The starting design was a 64-residue minibinder, a short strand followed by two helices, set against a phage tail assembly protein from Pseudomonas. Its strand paired with the target's N-terminal strand, its first helix lay across the target's helices, and its second helix followed the target's strand and the loop beyond it.

Target sequence: MNISVNAETYPNERPKWLLVTDSGVTITLSTPSEMNGVKSDKIVMRSPTVREVRACQQAHPNDELAVDAMLFASLASIGENDLMGLTLKDYERVKSGYFRMVEEDDV

Starting binder: DIIVTFSFKSPAELIRIYRESRDDMERSFRRFIARGSEEARRTYRRLRRQYRLYSRAYRKYLAQ

Predicted complex (target, then binder):
Amino acid sequence: MNISVNAETYPNERPKWLLVTDSGVTITLSTPSEMNGVKSDKIVMRSPTVREVRACQQAHPNDELAVDAMLFASLASIGENDLMGLTLKDYERVKSGYFRMVEEDDV
Amino acid sequence: DIIVTFSFKSPAELIRIYRESRDDMERSFRRFIARGSEEARRTYRRLRRQYRLYSRAYRKYLAQ
């Protein structure tokens, strides 16, 4: 099967559940979840520094999933258990939002 | 406009290639952050571009 796409531009459109700002991202969850003792449908992650990302990598040098969980929880100011309580769909939103935030041409 | 046309043997091949490109991009980003070298940066940017193209193809497939 053949699929044709426009390769000319950086993807301008963001998913409706993702807001990218100068300081981070806001992710709207499809299923509200309890975080910091409060049920919410929003996760706000700040932009990481290189130092912060490297610290998480050093804490889990052979476990990329553990690095991600530690980093995302820190950036969102939630516990790792809060993060693990998300649906798989919503965890994928968090991960995708993180990578959109750190792209060179983020807004 | 620059148009890229992908040929896939099946929807399963499209999904597999999309997932592989996402994993490769994420790994190259983690390596770039860990090393900070220009070589690692160029690799990350190349794989990010590949991932974006396959992501567009995957989304177009889902919209059919």

All structures and outcomes described here were computed from models of the interface, and none was measured.

Binder I2, V4, F6 and F8 made backbone hydrogen bonds with target A7, V5, I3 and M1, respectively. On the binder's first helix, F29 rested against target F99 and V102, and I33 against target V53. Salt bridges surrounded them, from binder R22 to target E92, binder E26 to target K95, and binder R30 to target E64 and D68. From the second helix, R56 and K60 reached the target's backbone. Each mutant was built on and compared with the current lead, initially this design.

S10N+A34G+R41A+A57E reduced predicted binding. The mutant could not be placed reliably on the target, so its new contacts were unknown. The original residues had done little directly: binder S10 grazed target M1, A34 lay near target R54 and Q57, A57 lay near target I3 and V5, and R41 had no consistent partner. Glycine may have loosened the first helix, or glutamate may have suited its hydrophobic neighbours poorly, but the effects could not be separated.

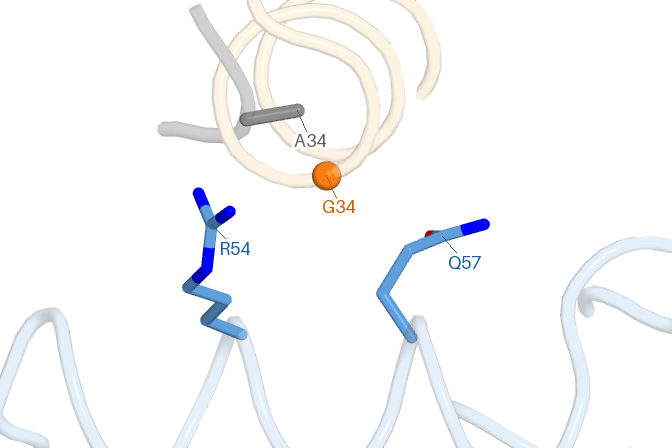
The binder's A34G substitution near target R54 and Q57, with the old side chain in gray, the new residue in orange and target residues in blue. These views use one predicted model apiece and draw its polar contacts as dashes; the text follows the consensus of the predictions, so the two can differ.

Predicted binding was reduced with V4E+A57Y. Binder V4 had paired through its backbone with target V5, and binder A57 had sat at the edge of the same hydrophobic patch. No trustworthy arrangement emerged for the mutant. Glutamate favours a strand less than valine does, and tyrosine needs much more room than alanine, so either could have disturbed the pairing.

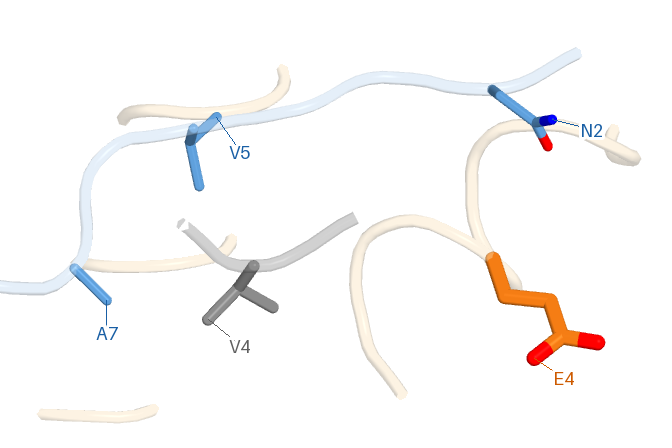
V4E overlaid on the earlier design's pose, with target N2, V5 and A7.

The mutant S7T+R30L had reduced predicted binding, and its position on the target was uncertain. Binder S7 had hydrogen-bonded to target N2, while binder R30 had bridged to target E64 and D68 and made a backbone hydrogen bond involving target Q57. Leucine offers nothing to that acidic pair, which made R30L the likelier cause, although it was not tested alone.

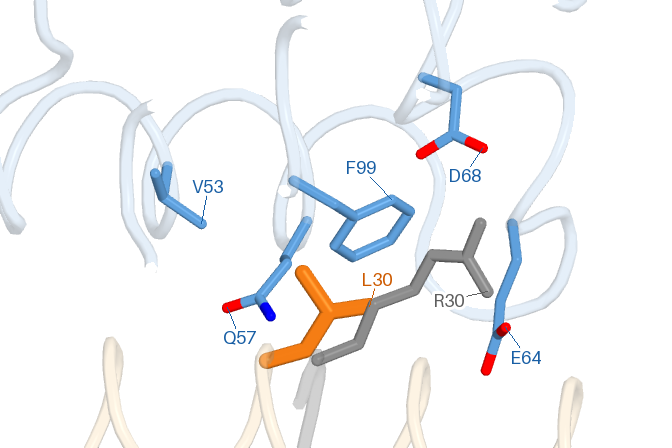
R30L among target V53, Q57, E64, D68 and F99.

On the second helix, R52S+K60R reduced predicted binding. Binder R52 had leaned on target Y10 and formed a salt bridge with E103, and binder K60 had lain against target I3 while bonding to the backbone of S4. The new complex was too uncertain to inspect. Serine would lack arginine's reach and charge, and the broader tip of arginine might not fit where lysine had.

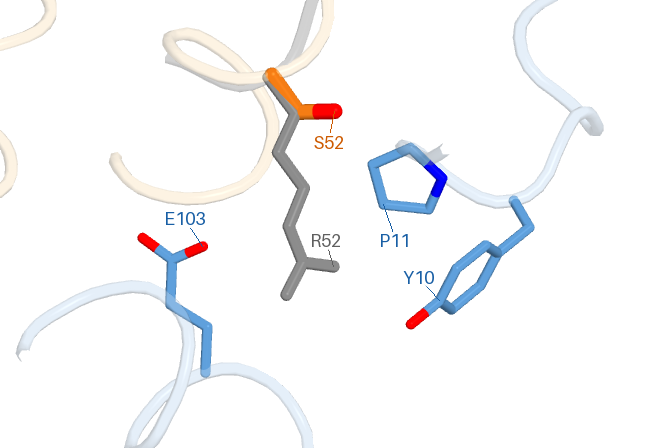
R52S beside target Y10, P11 and E103.

With F29M alone, predicted binding was reduced. The binder's phenylalanine had packed against target F99 and V102, and with methionine there was no dependable binding mode. Since methionine is also hydrophobic, this patch probably favoured the flat, rigid shape of the ring. The starting design remained the current lead.

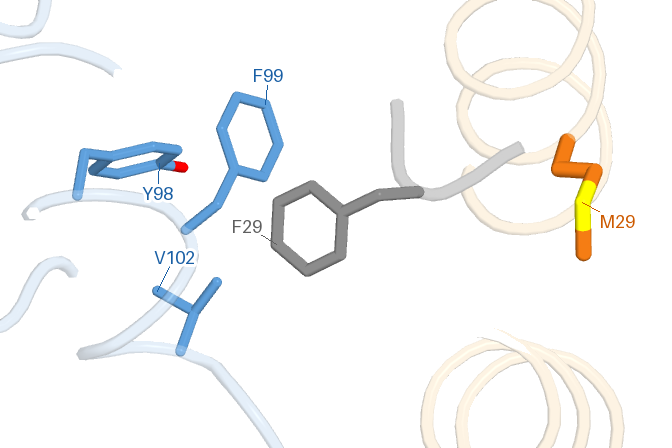
F29M superimposed on the earlier design's pose, near target Y98, F99 and V102.

I2L+E26R improved predicted binding and became the current lead. Binder L2 behaved much like the isoleucine, keeping the backbone pairing with target A7 and the packing against A7 and E8, though a hydrogen bond to E8 disappeared. The charge reversal on the first helix changed more. Binder R26 gave up the glutamate's salt bridge to target K95 for one to E92, added a hydrogen bond to S96, and still lay along K95 and F99. These new polar partners offered a plausible explanation, but this mutant alone could not divide the credit.

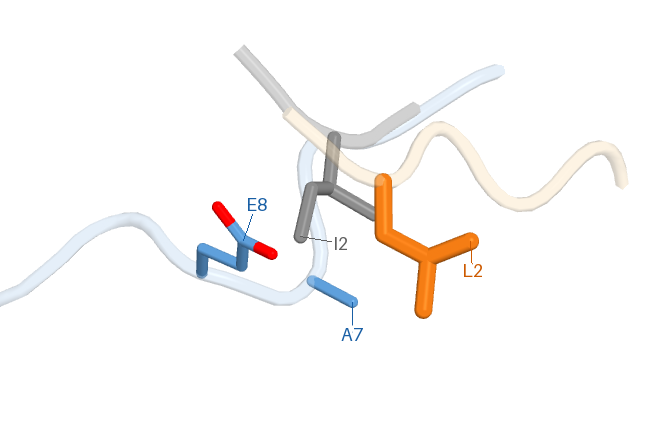
I2L next to target A7 and E8.

S28A left predicted binding unchanged. Neither serine nor alanine at this position on the first helix made a persistent contact with the target, which fitted the neutral result. The substitution was not kept.

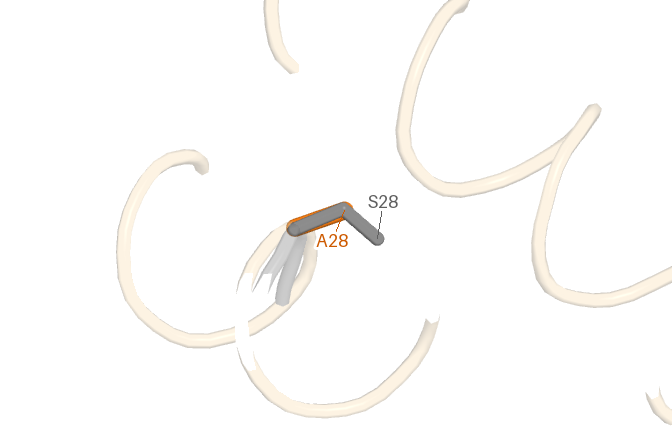
S28A on the binder, with no target residue near enough to be drawn.

After L53D, predicted binding was essentially unchanged. The leucine, on the second helix, had packed against target A7, whereas the aspartate only brushed target V5. Binder L14 lost its contact with target M1, but binder R56, K60 and Y61 gained packing against target A7, V5 and I3, respectively. These shifts may have balanced out, and the current lead kept its leucine.

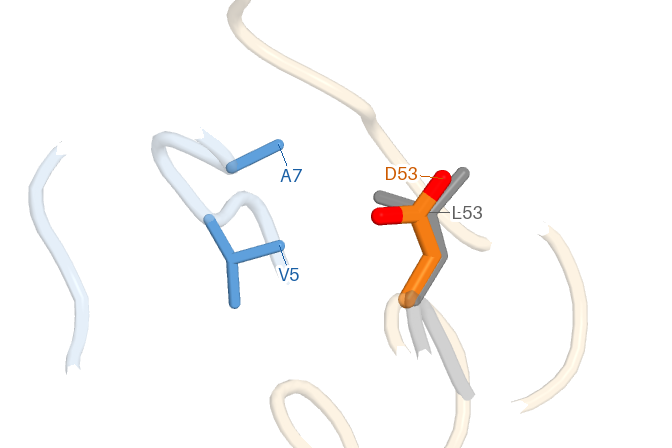
L53D with target V5 and A7.

The combination L14F+I33E+G36E+R52V sharply reduced predicted binding and gave no credible placement. In the current lead, binder L14 packed against target M1, and binder I33 packed against target V53 with a backbone hydrogen bond involving R54. Binder G36 only skimmed target R54, and in this model binder R52 was just within reach of target N12, E103 and E104. Putting a charge on the hydrophobic contact at position 33 was one suspect, along with crowding at position 14 and the loss of a flexible loop glycine, but none was isolated.

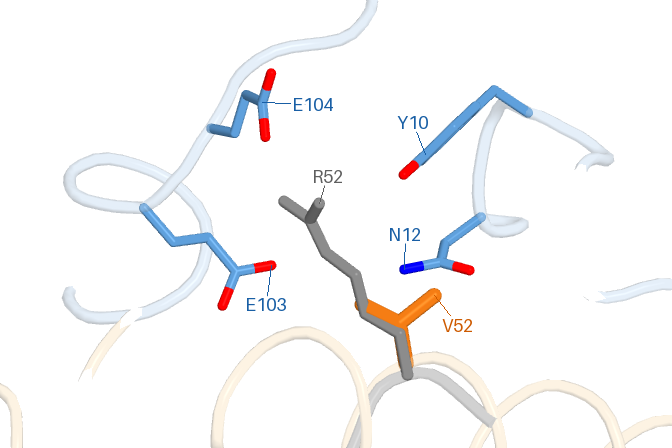
R52V laid onto the earlier design's pose, with target Y10, N12, E103 and E104.

In the binder's strand, F6L improved predicted binding and was carried forward. Leucine kept the same backbone pairing with target I3, so the local contacts did not explain the gain. The differences appeared elsewhere: binder T5 packed against target N2, binder R41 bonded to the backbone of target V107, and binder R45 formed a salt bridge with target D106. The smaller side chain may have let the second helix settle closer to the target's C-terminal tail.

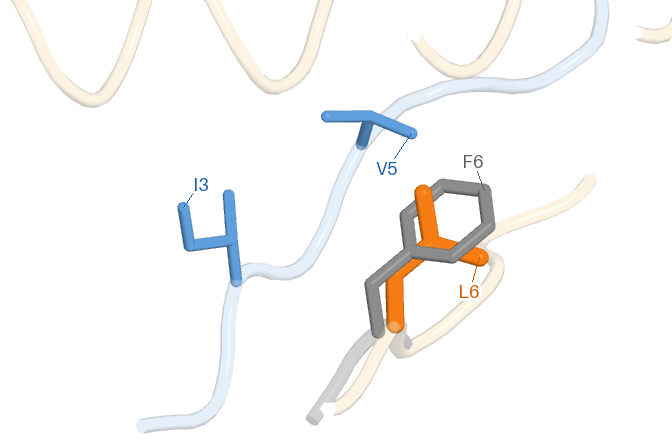
F6L alongside target I3 and V5.

Predicted binding was greatly reduced by S55D. The serine, on the second helix, had hydrogen-bonded to target N12, while the aspartate made only glancing contact with target Y10. Neighbouring binder R56 also lost its bond to N12. New packing of binder R56 against target Y10 and binder A57 against target I3 did not compensate. A carboxylate cannot donate a hydrogen bond as a hydroxyl can, and it probably upset the polar network along this target loop.

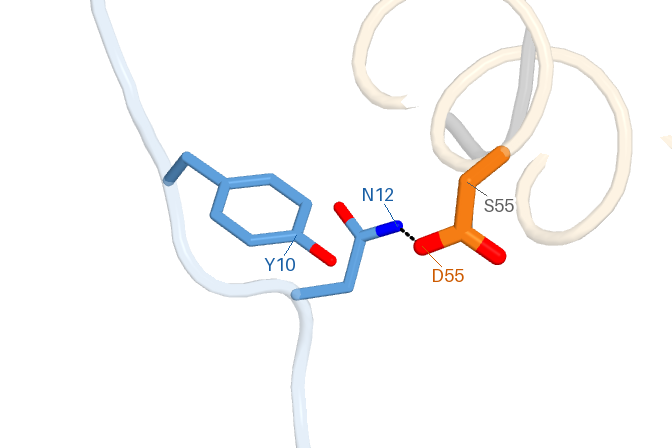
S55D near target Y10 and N12.

For V4R+S7D+F32Y+A57G, predicted binding was severely reduced, and the complex could not be modelled with confidence. Binder V4 had paired with target V5 and packed against A7, binder S7 had bonded to target N2, and binder F32 had rested on target V107. Charged residues in the strand and a glycine in the helix beside target I3 and V5 could all have done harm. Every mutant that altered V4 or A57 fared badly, but always with other substitutions present.

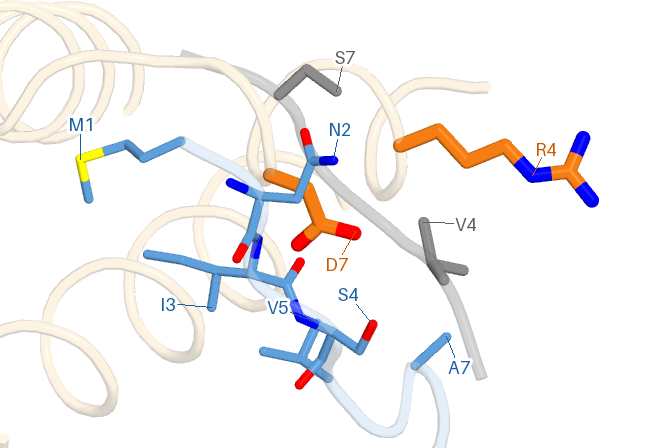
V4R and S7D overlaid on the earlier design's pose, along target M1 to V5 and A7.

Taken by itself, A34G reduced predicted binding. Glycine stayed at the margin of target R54 and Q57, just as alanine had. Farther away, binder R41 lost its bond to the backbone of target V107, and binder R52 lost packing against target Y10. Alanine probably mattered more for steadying the first helix than for touching the target, and its removal may also have contributed to the earlier result with S10N+A34G+R41A+A57E.

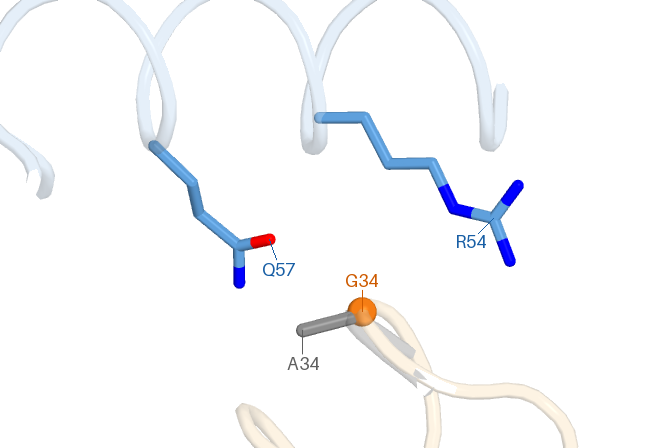
A34G beside target R54 and Q57.

The mutant S7P showed improved predicted binding and took over as the current lead. Proline gave up the serine's hydrogen bond to target N2 and made only faint contact with M1 and N2, so the benefit was not evident locally. Elsewhere, binder R59 gained a salt bridge with target E13 and no longer sat close to the like charge of target R100. Position 7 lay between the binder residues that paired with target I3 and M1, so proline may have stiffened the strand without removing an amide hydrogen needed for that pairing.

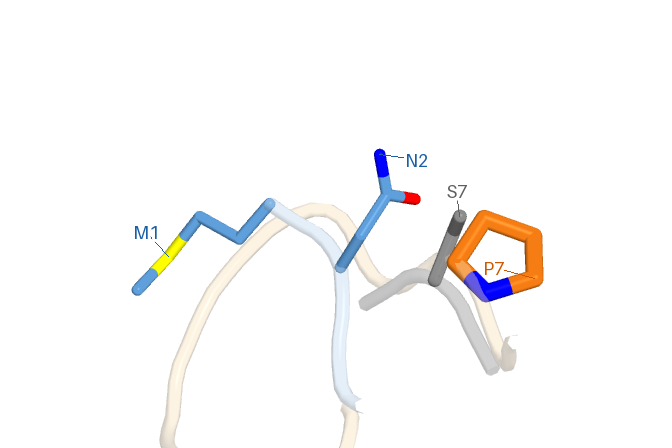
S7P opposite target M1 and N2.

With D1N+L6F+R35E+R49Y, predicted binding improved, and all four substitutions were kept. Binder N1 removed a negative charge near target E8. The restored F6 kept its backbone bond to target I3 and packed against V5. Binder E35, like the arginine before it, scarcely reached target R54, although its charge was now complementary. On the second helix, R49 had only grazed target T9, whereas Y49 packed against target A7 and T9 and bonded to the backbone of A7. Binder I3 also shifted its packing from target N6 to S4. The tyrosine made the most visible difference, but its share was not isolated, nor was it clear whether returning to phenylalanine helped.

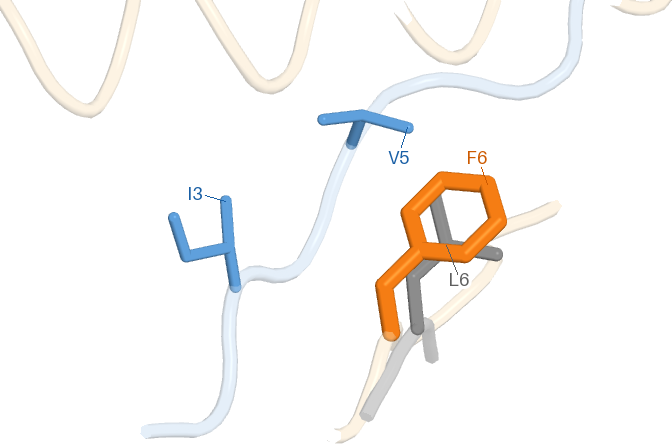
L6F with target I3 and V5.

R26E, a return to the starting residue, strongly reduced predicted binding. Glutamate recovered the salt bridge to target K95 and still touched F99, but the links to E92 and S96 and the packing along K95 were gone. At a distance, binder Y49 lost its hold on target A7. This single substitution supported a real role for arginine in the earlier I2L+E26R gain. Its reach to target E92 and S96 apparently outweighed the cost of lying beside a lysine, so matching one neighbouring charge would have been a poor guide here.

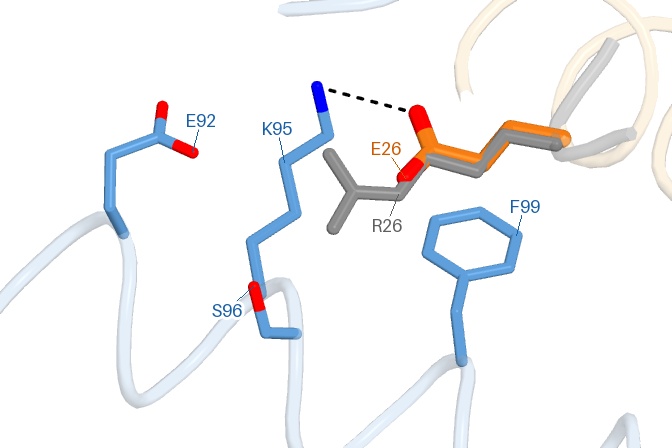
R26E amid target E92, K95, S96 and F99.

R56K reduced predicted binding. From the second helix, the arginine had packed against target V5 and hydrogen-bonded to N12 and to the backbone of N6, E8 and Y10. Lysine kept the V5 and N6 contacts and bonded to target T9, but it lost the bonds to E8 and Y10 and merely packed against N12. Binder F6 also lost its packing against target V5, and binder Y49 its bond to target A7. With the charge conserved, the likely difference was arginine's broad guanidinium group, which can donate hydrogen bonds in several directions within a loop.

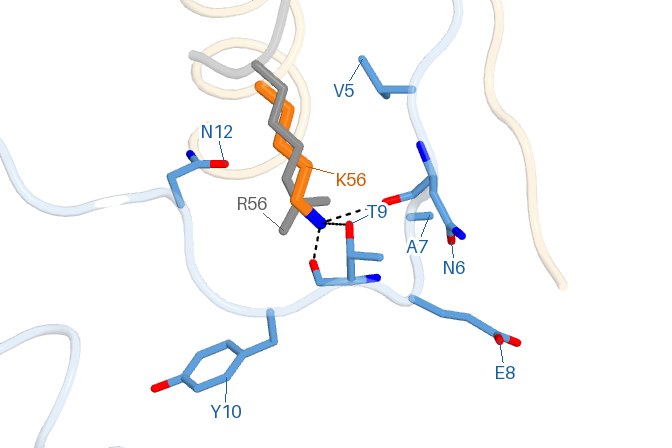
R56K against target V5, N6, A7, E8, T9, Y10 and N12.

The best design overall was therefore the one reached with D1N+L6F+R35E+R49Y. It differed from the start by D1N+I2L+S7P+E26R+R35E+R49Y, position 6 having returned to phenylalanine. Its predicted binding was greatly improved over the starting design, and its interface was modelled with confidence.

Final binder: NLIVTFPFKSPAELIRIYRESRDDMRRSFRRFIAEGSEEARRTYRRLRYQYRLYSRAYRKYLAQ

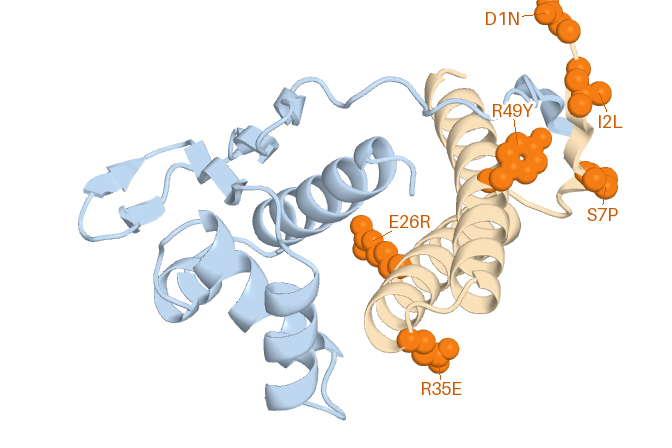
The whole final complex, with the target in pale blue, the binder in pale orange and the side chains that differ from the start as orange spheres.

The predictions favoured a binder whose positions 2, 4, 6 and 8 paired by backbone with the target's N-terminal segment. The best designs kept hydrophobic side chains there, with either leucine or phenylalanine at 6, and proline was preferred to serine at 7. On the first helix, the models favoured arginine at 26 for target E92 and S96, phenylalanine at 29 for target F99 and V102, and alanine over glycine at 34. Keeping binder R30 for target E64 and D68, and binder I33 for target V53, was supported only by combined mutants.

On the second helix, the favoured residues hydrogen-bonded to the target's N-terminal loop, most clearly serine at 55 and arginine at 56, and possibly tyrosine at 49. In the final model, binder arginines at 41, 45, 48 and 52 engaged the target's acidic C-terminal end, while positions 28 and 53 had tolerated the substitutions tried. The predictions argued against acidic residues at 26 or 55, glycine at 34, and seemingly conservative swaps such as F29M and R56K, which kept hydrophobicity or charge but changed the shape presented to the target.